# Designing a minibinder for a NinX family phage protein

The target is a NinX family phage protein from Pseudomonas yamanorum.

Target sequence: MGRRLMGKVAVKELNGWKLDYAVAHYIYKRPCTFYPAYGTFLQPFTMKTRDGDVEFSPTSKWSDAGSLITMEGVNLLKVDMGWKAYVDGHDAHTDPFPLPAVMRAVLSANGHVECEIPYMD

Starting binder: MKEKIISAAIAELVKLQKMDLSKKELLKYIKIFVKALKKLKSLKDFINMGDRVVTYIKQLANDNGISEKDEKEILEEFVKELKKIEKKKKQ

Co-folded model of the target and the binder:
Amino acid sequence: MGRRLMGKVAVKELNGWKLDYAVAHYIYKRPCTFYPAYGTFLQPFTMKTRDGDVEFSPTSKWSDAGSLITMEGVNLLKVDMGWKAYVDGHDAHTDPFPLPAVMRAVLSANGHVECEIPYMD
Amino acid sequence: MKEKIISAAIAELVKLQKMDLSKKELLKYIKIFVKALKKLKSLKDFINMGDRVVTYIKQLANDNGISEKDEKEILEEFVKELKKIEKKKKQ
Repeated sequence: MGRRLMGKVAVKELNGWKLDYAVAHYIYKRPCTFYPAYGTFLQPFTMKTRDGDVEFSPTSKWSDAGSLITMEGVNLLKVDMGWKAYVDGHDAHTDPFPLPAVMRAVLSANGHVECEIPYMD
Repeated sequence: MKEKIISAAIAELVKLQKMDLSKKELLKYIKIFVKALKKLKSLKDFINMGDRVVTYIKQLANDNGISEKDEKEILEEFVKELKKIEKKKKQ
């Protein structure tokens, strides 16, 4: 049993695969399979769908993100420091790139302030 | 000061959002980001920022219609360099 660092991460601080995982788990509520062989910087999980296990990268792939923007009614604005995203009545998030801001906004709109994220060595 | 170096590197990534980038051009830019990330002293900051930049490179590749095969090759090159730096920071 390797080292395990588990805990809640504030939605505003989620980045990278942790943000992708949070969307898969907390929004789509789908099982995720973790494989540490992919290492620190590559996405360490797949999301289970009816068609099998798939890579899921809504913070970097518009094809994975577009339906969430429509489904959640996300406002996306170009701002001086990058991009601002929010759903009406919920917290706004900013990021230099648009999709991480969108995904944080989706998590906030669904009532998440922090998310439990498994740590992978 | 570390924050300023990373902010400048991220600002360059943001500028790339407006460009029509080939695989070759994106590979050129990842060398710049490896250099900037290397300057982070904290292992934790290095890993967190590395994960952020990986996401940005993936988005740039997807936005420019770079194939999944070529995207994987670009990311493997970037991650290979990051892992060399990670090992040195652990020593």

Every structure and every change in binding described here is a computed prediction, not a measurement.

Candidate 1. Are Arg52Lys and Gln59Met in the binder's helix 3, with Leu82Ile in helix 4, tolerated without loss of affinity? Result: No, predicted affinity falls. Lys52 still touches target Asn15, and Ile82 target Phe41. Met59 keeps the glutamine's contacts with target Ser60, Phe97, Pro98 and Leu99, and adds Trp62. These contacts do not explain the loss, and the starting design remains the incumbent.

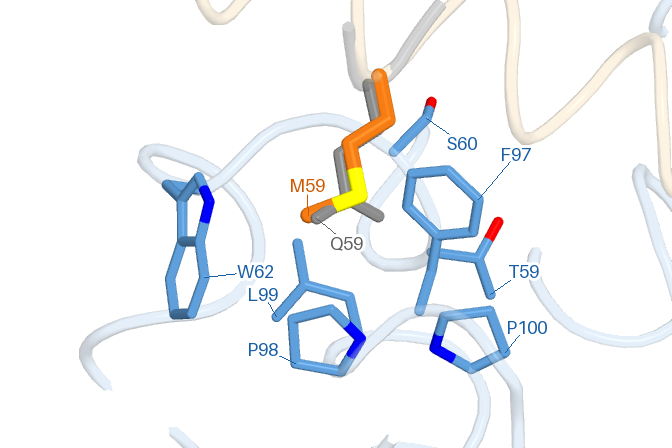
Gln59Met near target Ser60, Trp62, Phe97 and Leu99, with the old side chain gray, the new one orange and target residues blue. Here and below, any dashes link polar atoms that lie close in one sampled model; some don't hold up in repeat predictions, and the text doesn't count them.

Candidate 2. What do Leu13Met in helix 1 and Ile47Leu and Tyr56Lys in helix 3 do to the interaction? Result: They loosen it greatly in the prediction, leaving no reliable bound arrangement. In the incumbent, Leu13 touches target Phe97, Ile47 touches target Thr40, and Tyr56 hydrogen-bonds to target Asp95 while resting against Phe97. Losing the aromatic ring may matter, but the substitutions cannot be separated here.

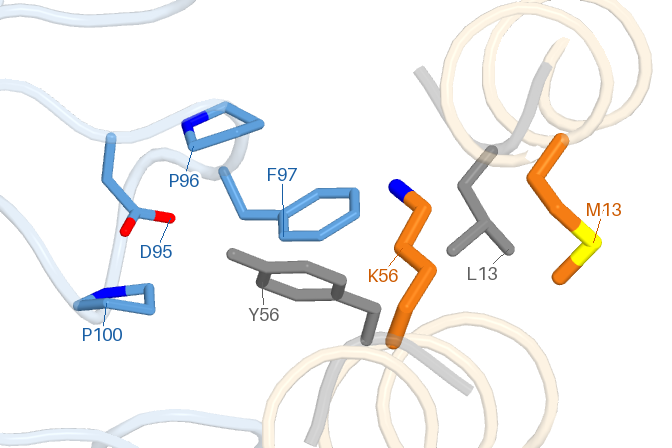
Tyr56Lys and Leu13Met near target Asp95, Pro96 and Phe97.

Candidate 3. If Gln59Met alone were made, would binding suffer? Result: Yes, predicted binding would suffer. Methionine again keeps the glutamine's neighbors and also reaches target Trp62, so an extra contact is no guarantee of improvement. The site, which includes target Ser60, may suit a polar amide better than a nonpolar thioether.

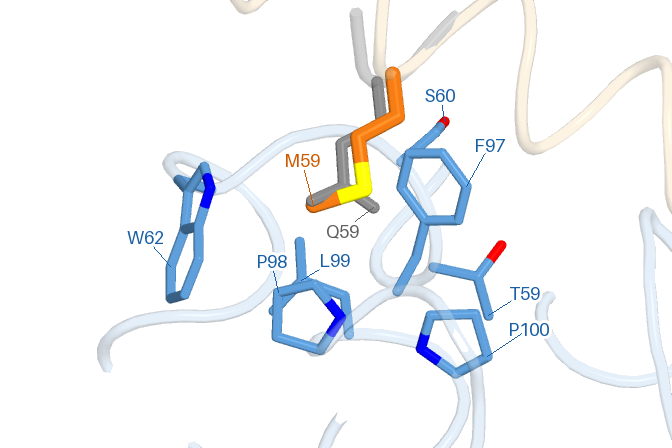
Gln59Met beside target Ser60, Trp62, Phe97, Pro98 and Leu99.

Candidate 4. Do Ile47Trp, Gln59Met and Asp63Val, all in helix 3, impair binding? Result: Yes, modelled binding is impaired. Trp47 gives up target Thr40 and only grazes Phe41, Met59 misses target Leu99, and valine cannot make the aspartate's hydrogen bond to target Trp62. Hydrogen bonds from binder Gln17 to target Trp83 and binder Glu86 to target Thr40 also go. Since Gln59Met is unfavorable by itself, the cost of the others is unclear.

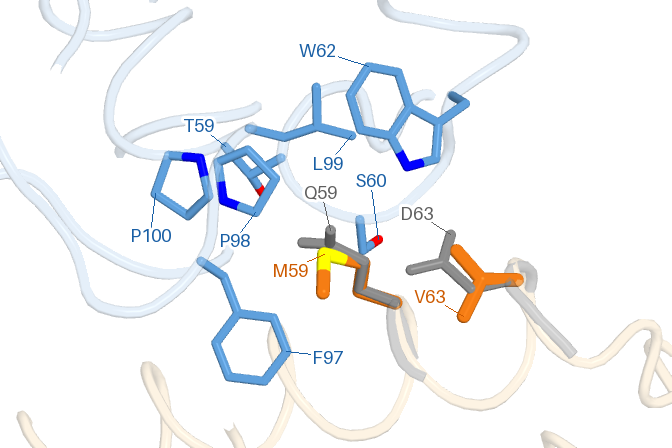
Gln59Met and Asp63Val near target Ser60, Trp62 and Phe97.

Candidate 5. Would you expect Gln59Arg to help the binder engage the target? Result: No, it is predicted to hinder engagement severely. Arginine gains target Trp62 but loses Leu99, and binder Tyr56 no longer lies against target Asp95. A long, charged side chain is probably hard to accommodate among these largely nonpolar neighbors.

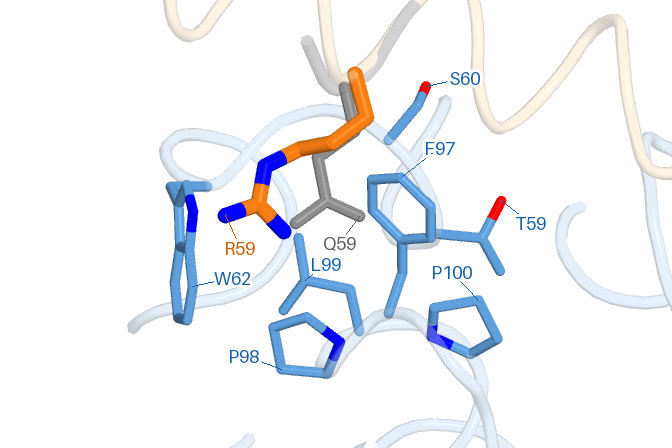
Gln59Arg among target Ser60, Trp62, Phe97, Pro98 and Leu99.

Candidate 6. Does binding get worse or better with Asp51Gln in helix 3? Result: Better, according to the prediction. Aspartate only skims target Gly16, Trp17 and Phe41. Glutamine settles against both aromatic rings and hydrogen-bonds to the backbone of target Thr40. Its extra length and neutral amide, which can donate a hydrogen bond, plausibly account for the gain. This candidate becomes the incumbent.

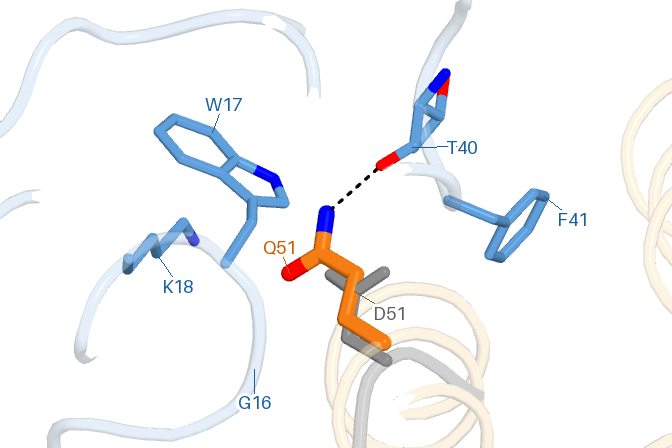
Asp51Gln beside target Trp17, Thr40 and Phe41.

Candidate 7. Is Thr55Ser in helix 3 tolerated without loss of affinity? Result: Yes, predicted affinity is about unchanged. Threonine rests on target Thr59, whereas serine, a methyl group smaller, only brushes Gly16, Thr59 and Ser60. Binder Asn62 also loses contact with target Lys61. The methyl seems to contribute little, and the incumbent keeps its threonine.

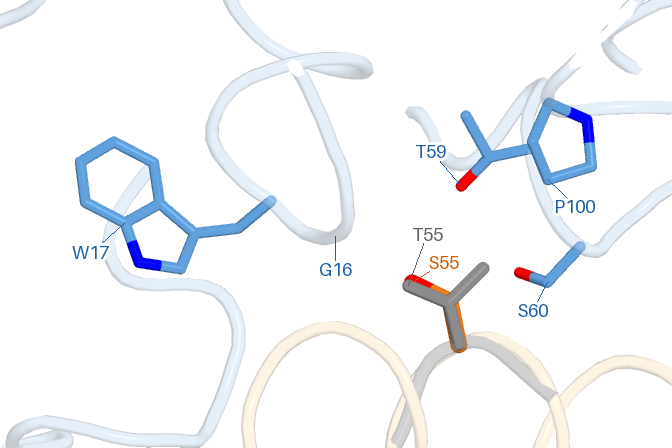
Thr55Ser near target Gly16, Thr59 and Ser60.

Candidate 8. What does Ile10Tyr in helix 1 do to the interaction? Result: Nothing notable; the modelled interaction holds. Tyrosine lies against target Pro96 as isoleucine does, while binder Val14 loses Pro96 and binder Asn62 loses target Lys61. The position apparently has room for a ring but gains nothing overall, so the substitution is not adopted.

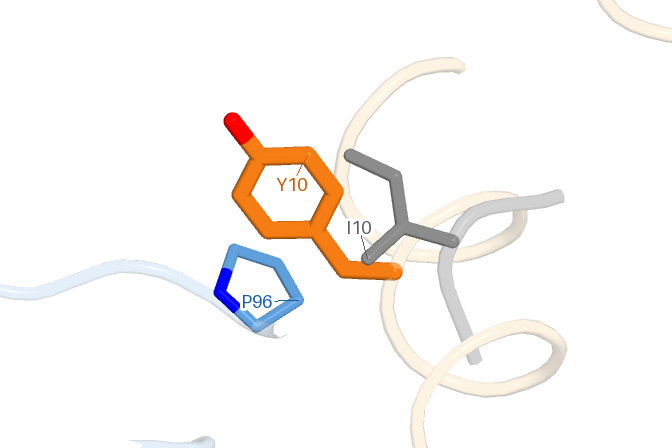
Ile10Tyr beside target Pro96.

Candidate 9. If Val54Trp and Gln59Leu in helix 3 and Leu82Trp in helix 4 were made, would binding suffer? Result: Yes, predicted binding would suffer badly. Trp54 makes fuller contact with target Leu42 than valine does, Leu59 adds target Trp62, and Trp82 stays on target Phe41. However, binder Phe46 loses that phenylalanine, Ile47 loses target Thr40, and Gln51 loses its backbone hydrogen bond. The tryptophans may crowd this loop, although removing Gln59 could also be responsible.

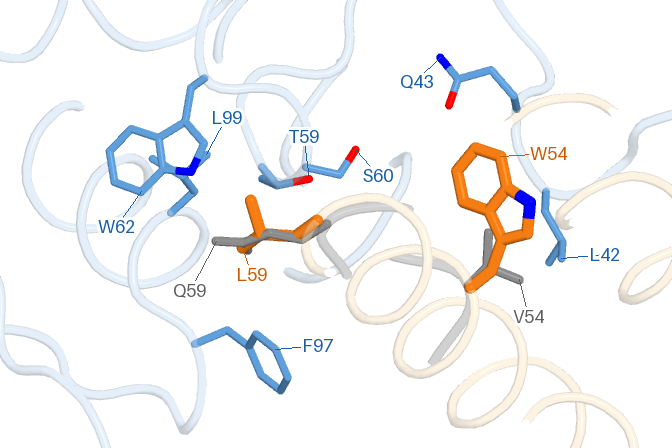
Gln59Leu and Val54Trp near target Leu42, Ser60, Trp62 and Phe97.

Candidate 10. Do Leu13Tyr, Ile47Leu and Tyr56Ser impair binding? Result: Yes, predicted binding is severely impaired, and no dependable pose emerges. The original side chains meet target Phe97 (Leu13), Thr40 and Phe41 (Ile47), and Asp95 and Phe97 (Tyr56). Serine retains a hydroxyl but lacks tyrosine's reach and ring. The same positions change in candidate 2, so individual blame remains uncertain.

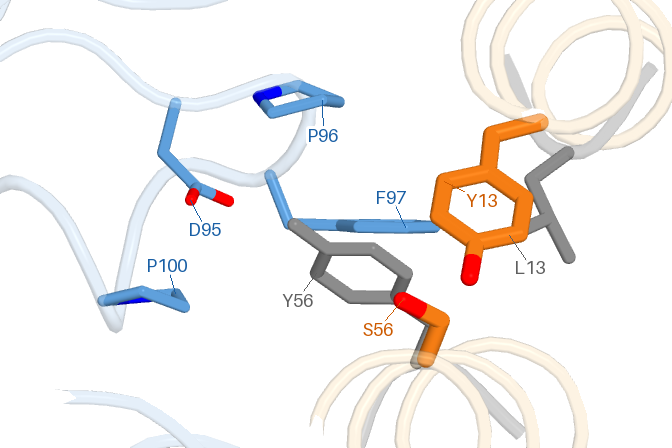
Tyr56Ser and Leu13Tyr near target Asp95, Pro96 and Phe97.

Candidate 11. Would you expect Glu25Asp in helix 2, Asn62Asp in helix 3 and Lys83Glu in helix 4 to help engagement? Result: Yes, they are predicted to help. Position 25 has no lasting target contact either way, and position 83 stays against target Phe41. Asp62 keeps the asparagine's contact with target Lys61, whose charge it may complement, and adds a hydrogen bond to the backbone of target Trp62. Binder Asn48 gains a hydrogen bond to target Asn15, and binder Glu86 settles against target Thr40 and Phe41. No single substitution can be credited, and all three pass into the new incumbent.

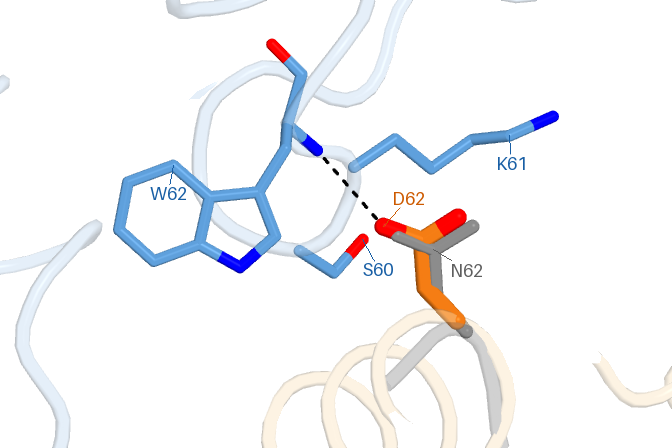
Asn62Asp beside target Ser60, Lys61 and Trp62.

Candidate 12. Does binding get worse or better with Phe46Met and Asp62Tyr in helix 3 and Val79His in helix 4? Result: Much worse, in the model. Met46 keeps target Phe41, but His79 loses it and retains only Leu42. Tyr62 stays by target Lys61, trading the backbone hydrogen bond to Trp62 for contact with that residue and hydrogen bonds to Ser63. Binder Asn48 also loses its bond to target Asn15. Removing the charge at 62 or putting a polar ring at 79 could be costly.

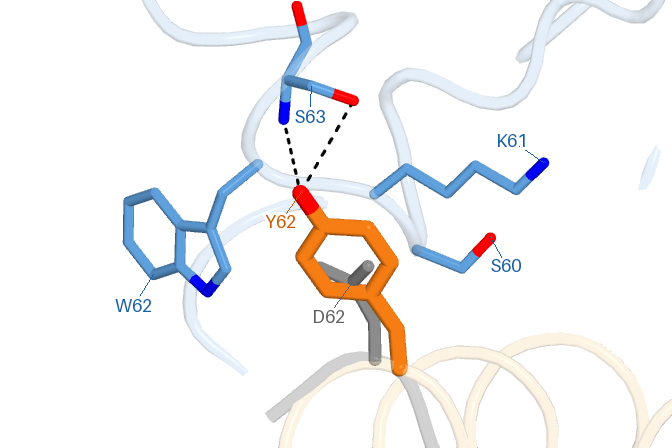
Asp62Tyr near target Lys61, Trp62 and Ser63.

Candidate 13. Are Ile10Val in helix 1, with Glu68Asp and Leu82Trp in helix 4, tolerated without loss of affinity? Result: No, predicted affinity drops sharply. Each position keeps its target partner: Pro96 for Val10, a salt bridge to Lys61 for Asp68, and Phe41 for Trp82. Elsewhere, binder Gln17 and Asn48 lose hydrogen bonds to target Trp83 and Asn15. Binder Phe46 loses target Phe41, as in candidate 9, which makes the shared Leu82Trp a suspect without proving it responsible.

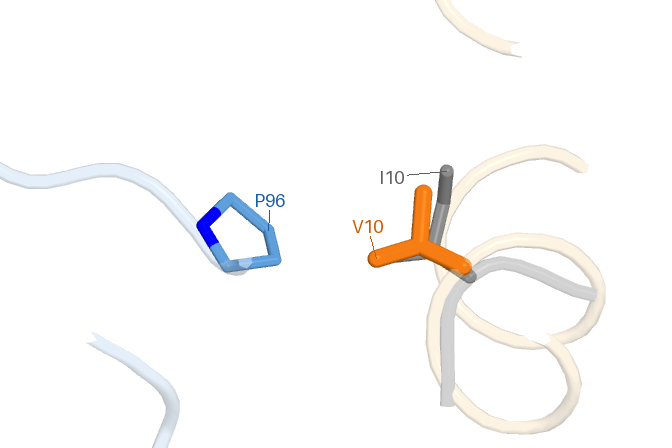
Ile10Val beside target Pro96.

Candidate 14. What does Phe46Leu in helix 3 do to the interaction? Result: Little; the predicted interaction holds. Phenylalanine lies against target Phe41, while leucine scarcely reaches it. That aromatic pairing seems dispensable, perhaps because binder Gln51, Val79 and Leu82 also cover the target's ring. The incumbent stands.

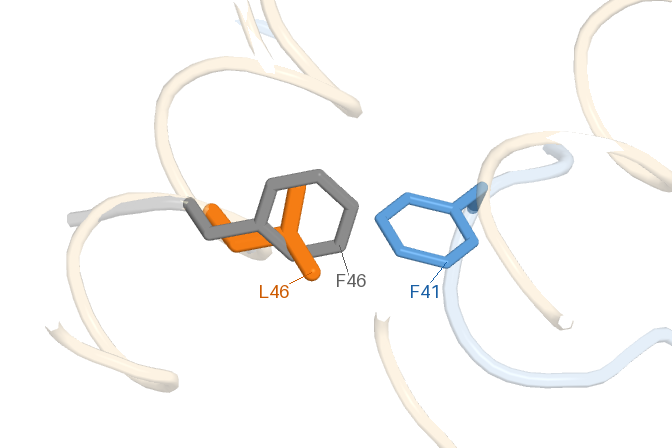
Phe46Leu beside target Phe41.

Candidate 15. If Tyr56Asn alone were made, would binding suffer? Result: Yes, predicted binding would suffer greatly. Asparagine holds no lasting target contact, forfeiting tyrosine's hydrogen bond to Asp95 and its packing with Asp95 and Phe97. The binder shifts, and despite some new contacts its Gln17 loses hydrogen bonds to target Trp83 and the Pro96 backbone. Tyrosine appears to anchor the pose, which also fits candidates 2 and 10.

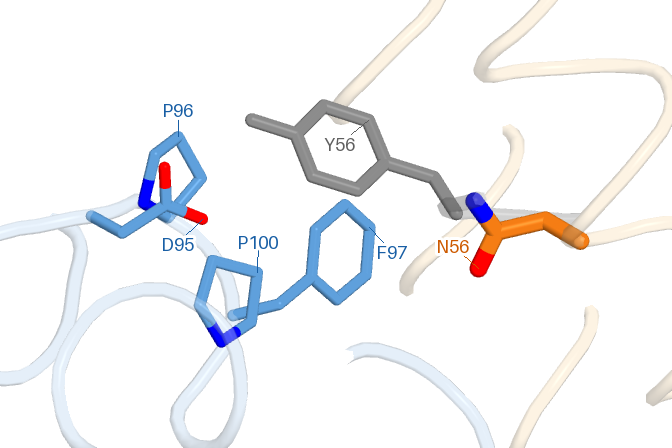
Tyr56Asn near target Asp95, Pro96 and Phe97.

Candidate 16. Does Arg52Tyr in helix 3 impair binding? Result: Yes, computed binding is heavily impaired. In the incumbent, arginine touches target Asn15 and forms a salt bridge with Asp95. Tyrosine keeps both partners but offers Asp95 only a neutral hydrogen bond. Binder Asn48, Tyr56 and Gln59 also lose interactions with target Asn15, Asp95 and Pro98, respectively. Arginine's charge and flexibility probably both matter.

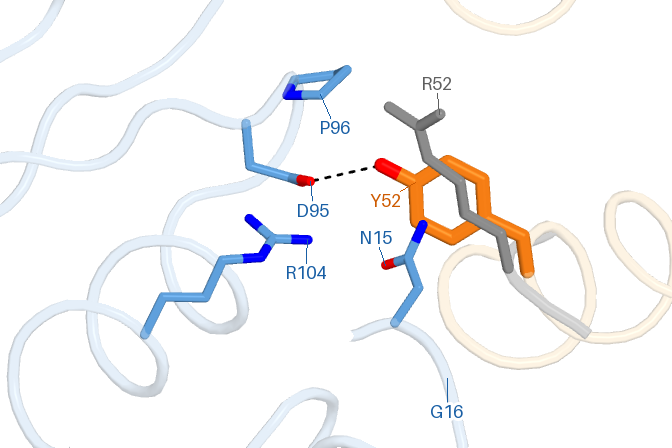
Arg52Tyr near target Asn15, Asp95 and Arg104.

Candidate 17. Would you expect Gln59Ser to help engagement? Result: No, it is predicted to hinder engagement greatly. Serine hydrogen-bonds to the backbone of target Ser60 but abandons Phe97, Pro98 and Leu99. Binder Gln51 loses target Trp17, and binder Asp62 exchanges its earlier contacts for a salt bridge to target Lys61. Polarity alone seems insufficient: taken with the other replacements, this suggests that position 59 needs glutamine's combination of reach and a neutral, polar tip.

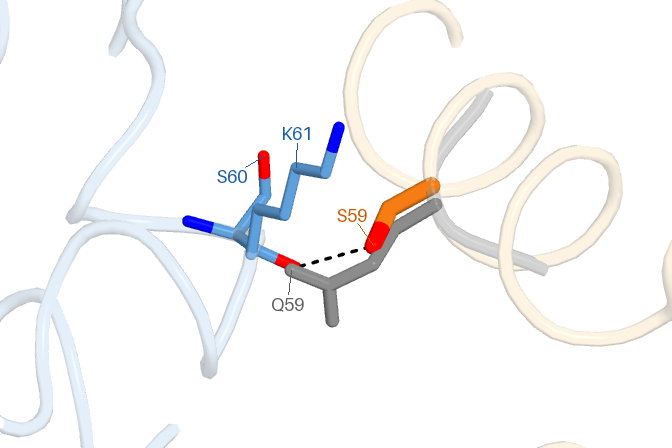
Gln59Ser near target Ser60 and Lys61, with the old binder superimposed on the new pose.

Candidate 18. Does binding get worse or better with Leu60Phe in helix 3? Result: Worse, by prediction. Leucine sits against target Phe97, yet the larger phenylalanine makes only glancing contact. Binder Gln17 loses its hydrogen bonds to target Trp83 and Pro96, and binder Asn48 its bond to target Asn15. The rigid ring may fit poorly and displace neighboring side chains.

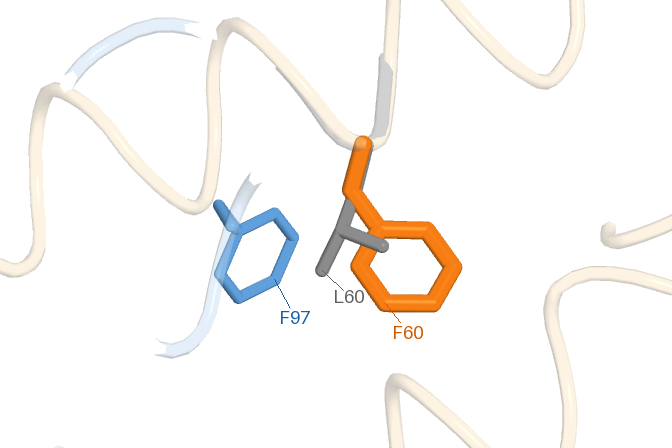
Leu60Phe beside target Phe97.

Candidate 19. Are Lys58Tyr and Asp62Asn in helix 3, with Glu86Arg in helix 4, tolerated without loss of affinity? Result: No, predicted affinity declines. Tyr58 replaces lysine's hydrogen bond to target Ser57 with packing along Ser57, Ser60 and Lys61. Asn62 keeps target Lys61 but loses the bond to the Trp62 backbone, while Arg86 preserves glutamate's contacts with target Thr40 and Phe41. Binder Thr55 gains a backbone hydrogen bond to target Ser60, and binder Asn48 loses its bond to target Asn15. The outcome fits a role for Asp62 without isolating it.

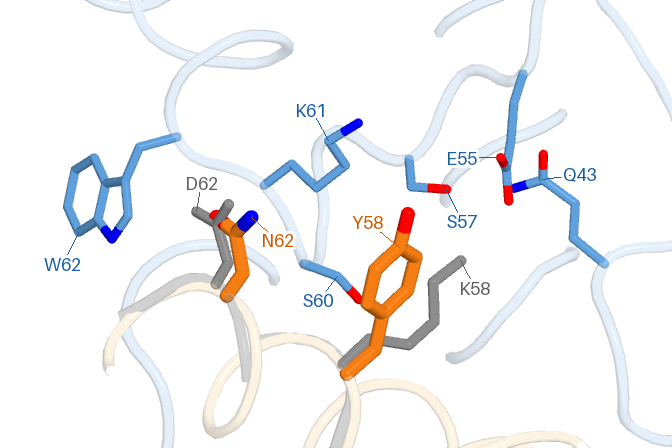
Lys58Tyr and Asp62Asn near target Ser57, Ser60, Lys61 and Trp62.

The best design overall is candidate 11, which carries Glu25Asp, Asp51Gln, Asn62Asp and Lys83Glu. It is predicted to bind far better than the starting design, and its interface is modelled with confidence.

Final binder: MKEKIISAAIAELVKLQKMDLSKKDLLKYIKIFVKALKKLKSLKDFINMGQRVVTYIKQLADDNGISEKDEKEILEEFVKELEKIEKKKKQ

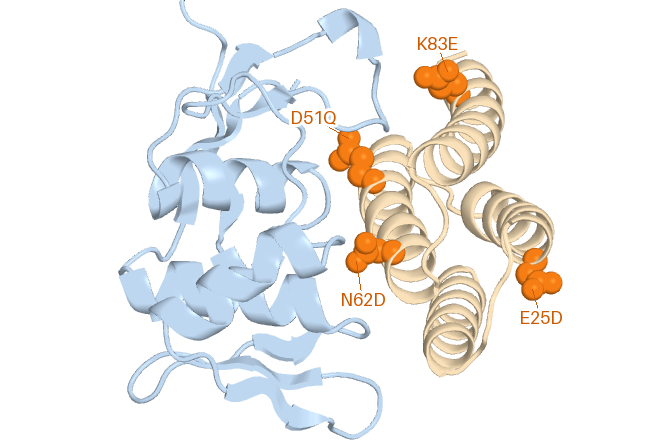
The whole final complex, with the target pale blue, the binder pale orange and side chains that differ from the start shown as orange spheres.

What does this target want from a binder? Around target Asp95 to Leu99, the predictions favor tyrosine at binder position 56 for its ring and hydroxyl, arginine at 52 for the salt bridge, glutamine at 59 for its reach and neutral amide, and leucine at 60 for its fit against Phe97. Binder Leu13 and Gln17 support this patch, although neither is varied alone.

At target Trp17, Thr40 and Phe41, the predictions favor glutamine over aspartate at binder position 51, with moderate hydrophobic side chains at 79 and 82 nearby. Beside target Lys61 and Trp62, the best design places acidic residues at binder positions 62, 63 and 68, though the evidence comes only from combined substitutions. Binder positions 10, 46 and 55 appear more forgiving, accepting tyrosine, leucine and serine, respectively.

The predictions argue against replacing binder Tyr56 or Gln59, against aromatic rings at 52 or 60 and, less certainly, against tryptophan at 82. Extra bulk or an extra contact is seldom favored when it disturbs the hydrogen bonds already in place.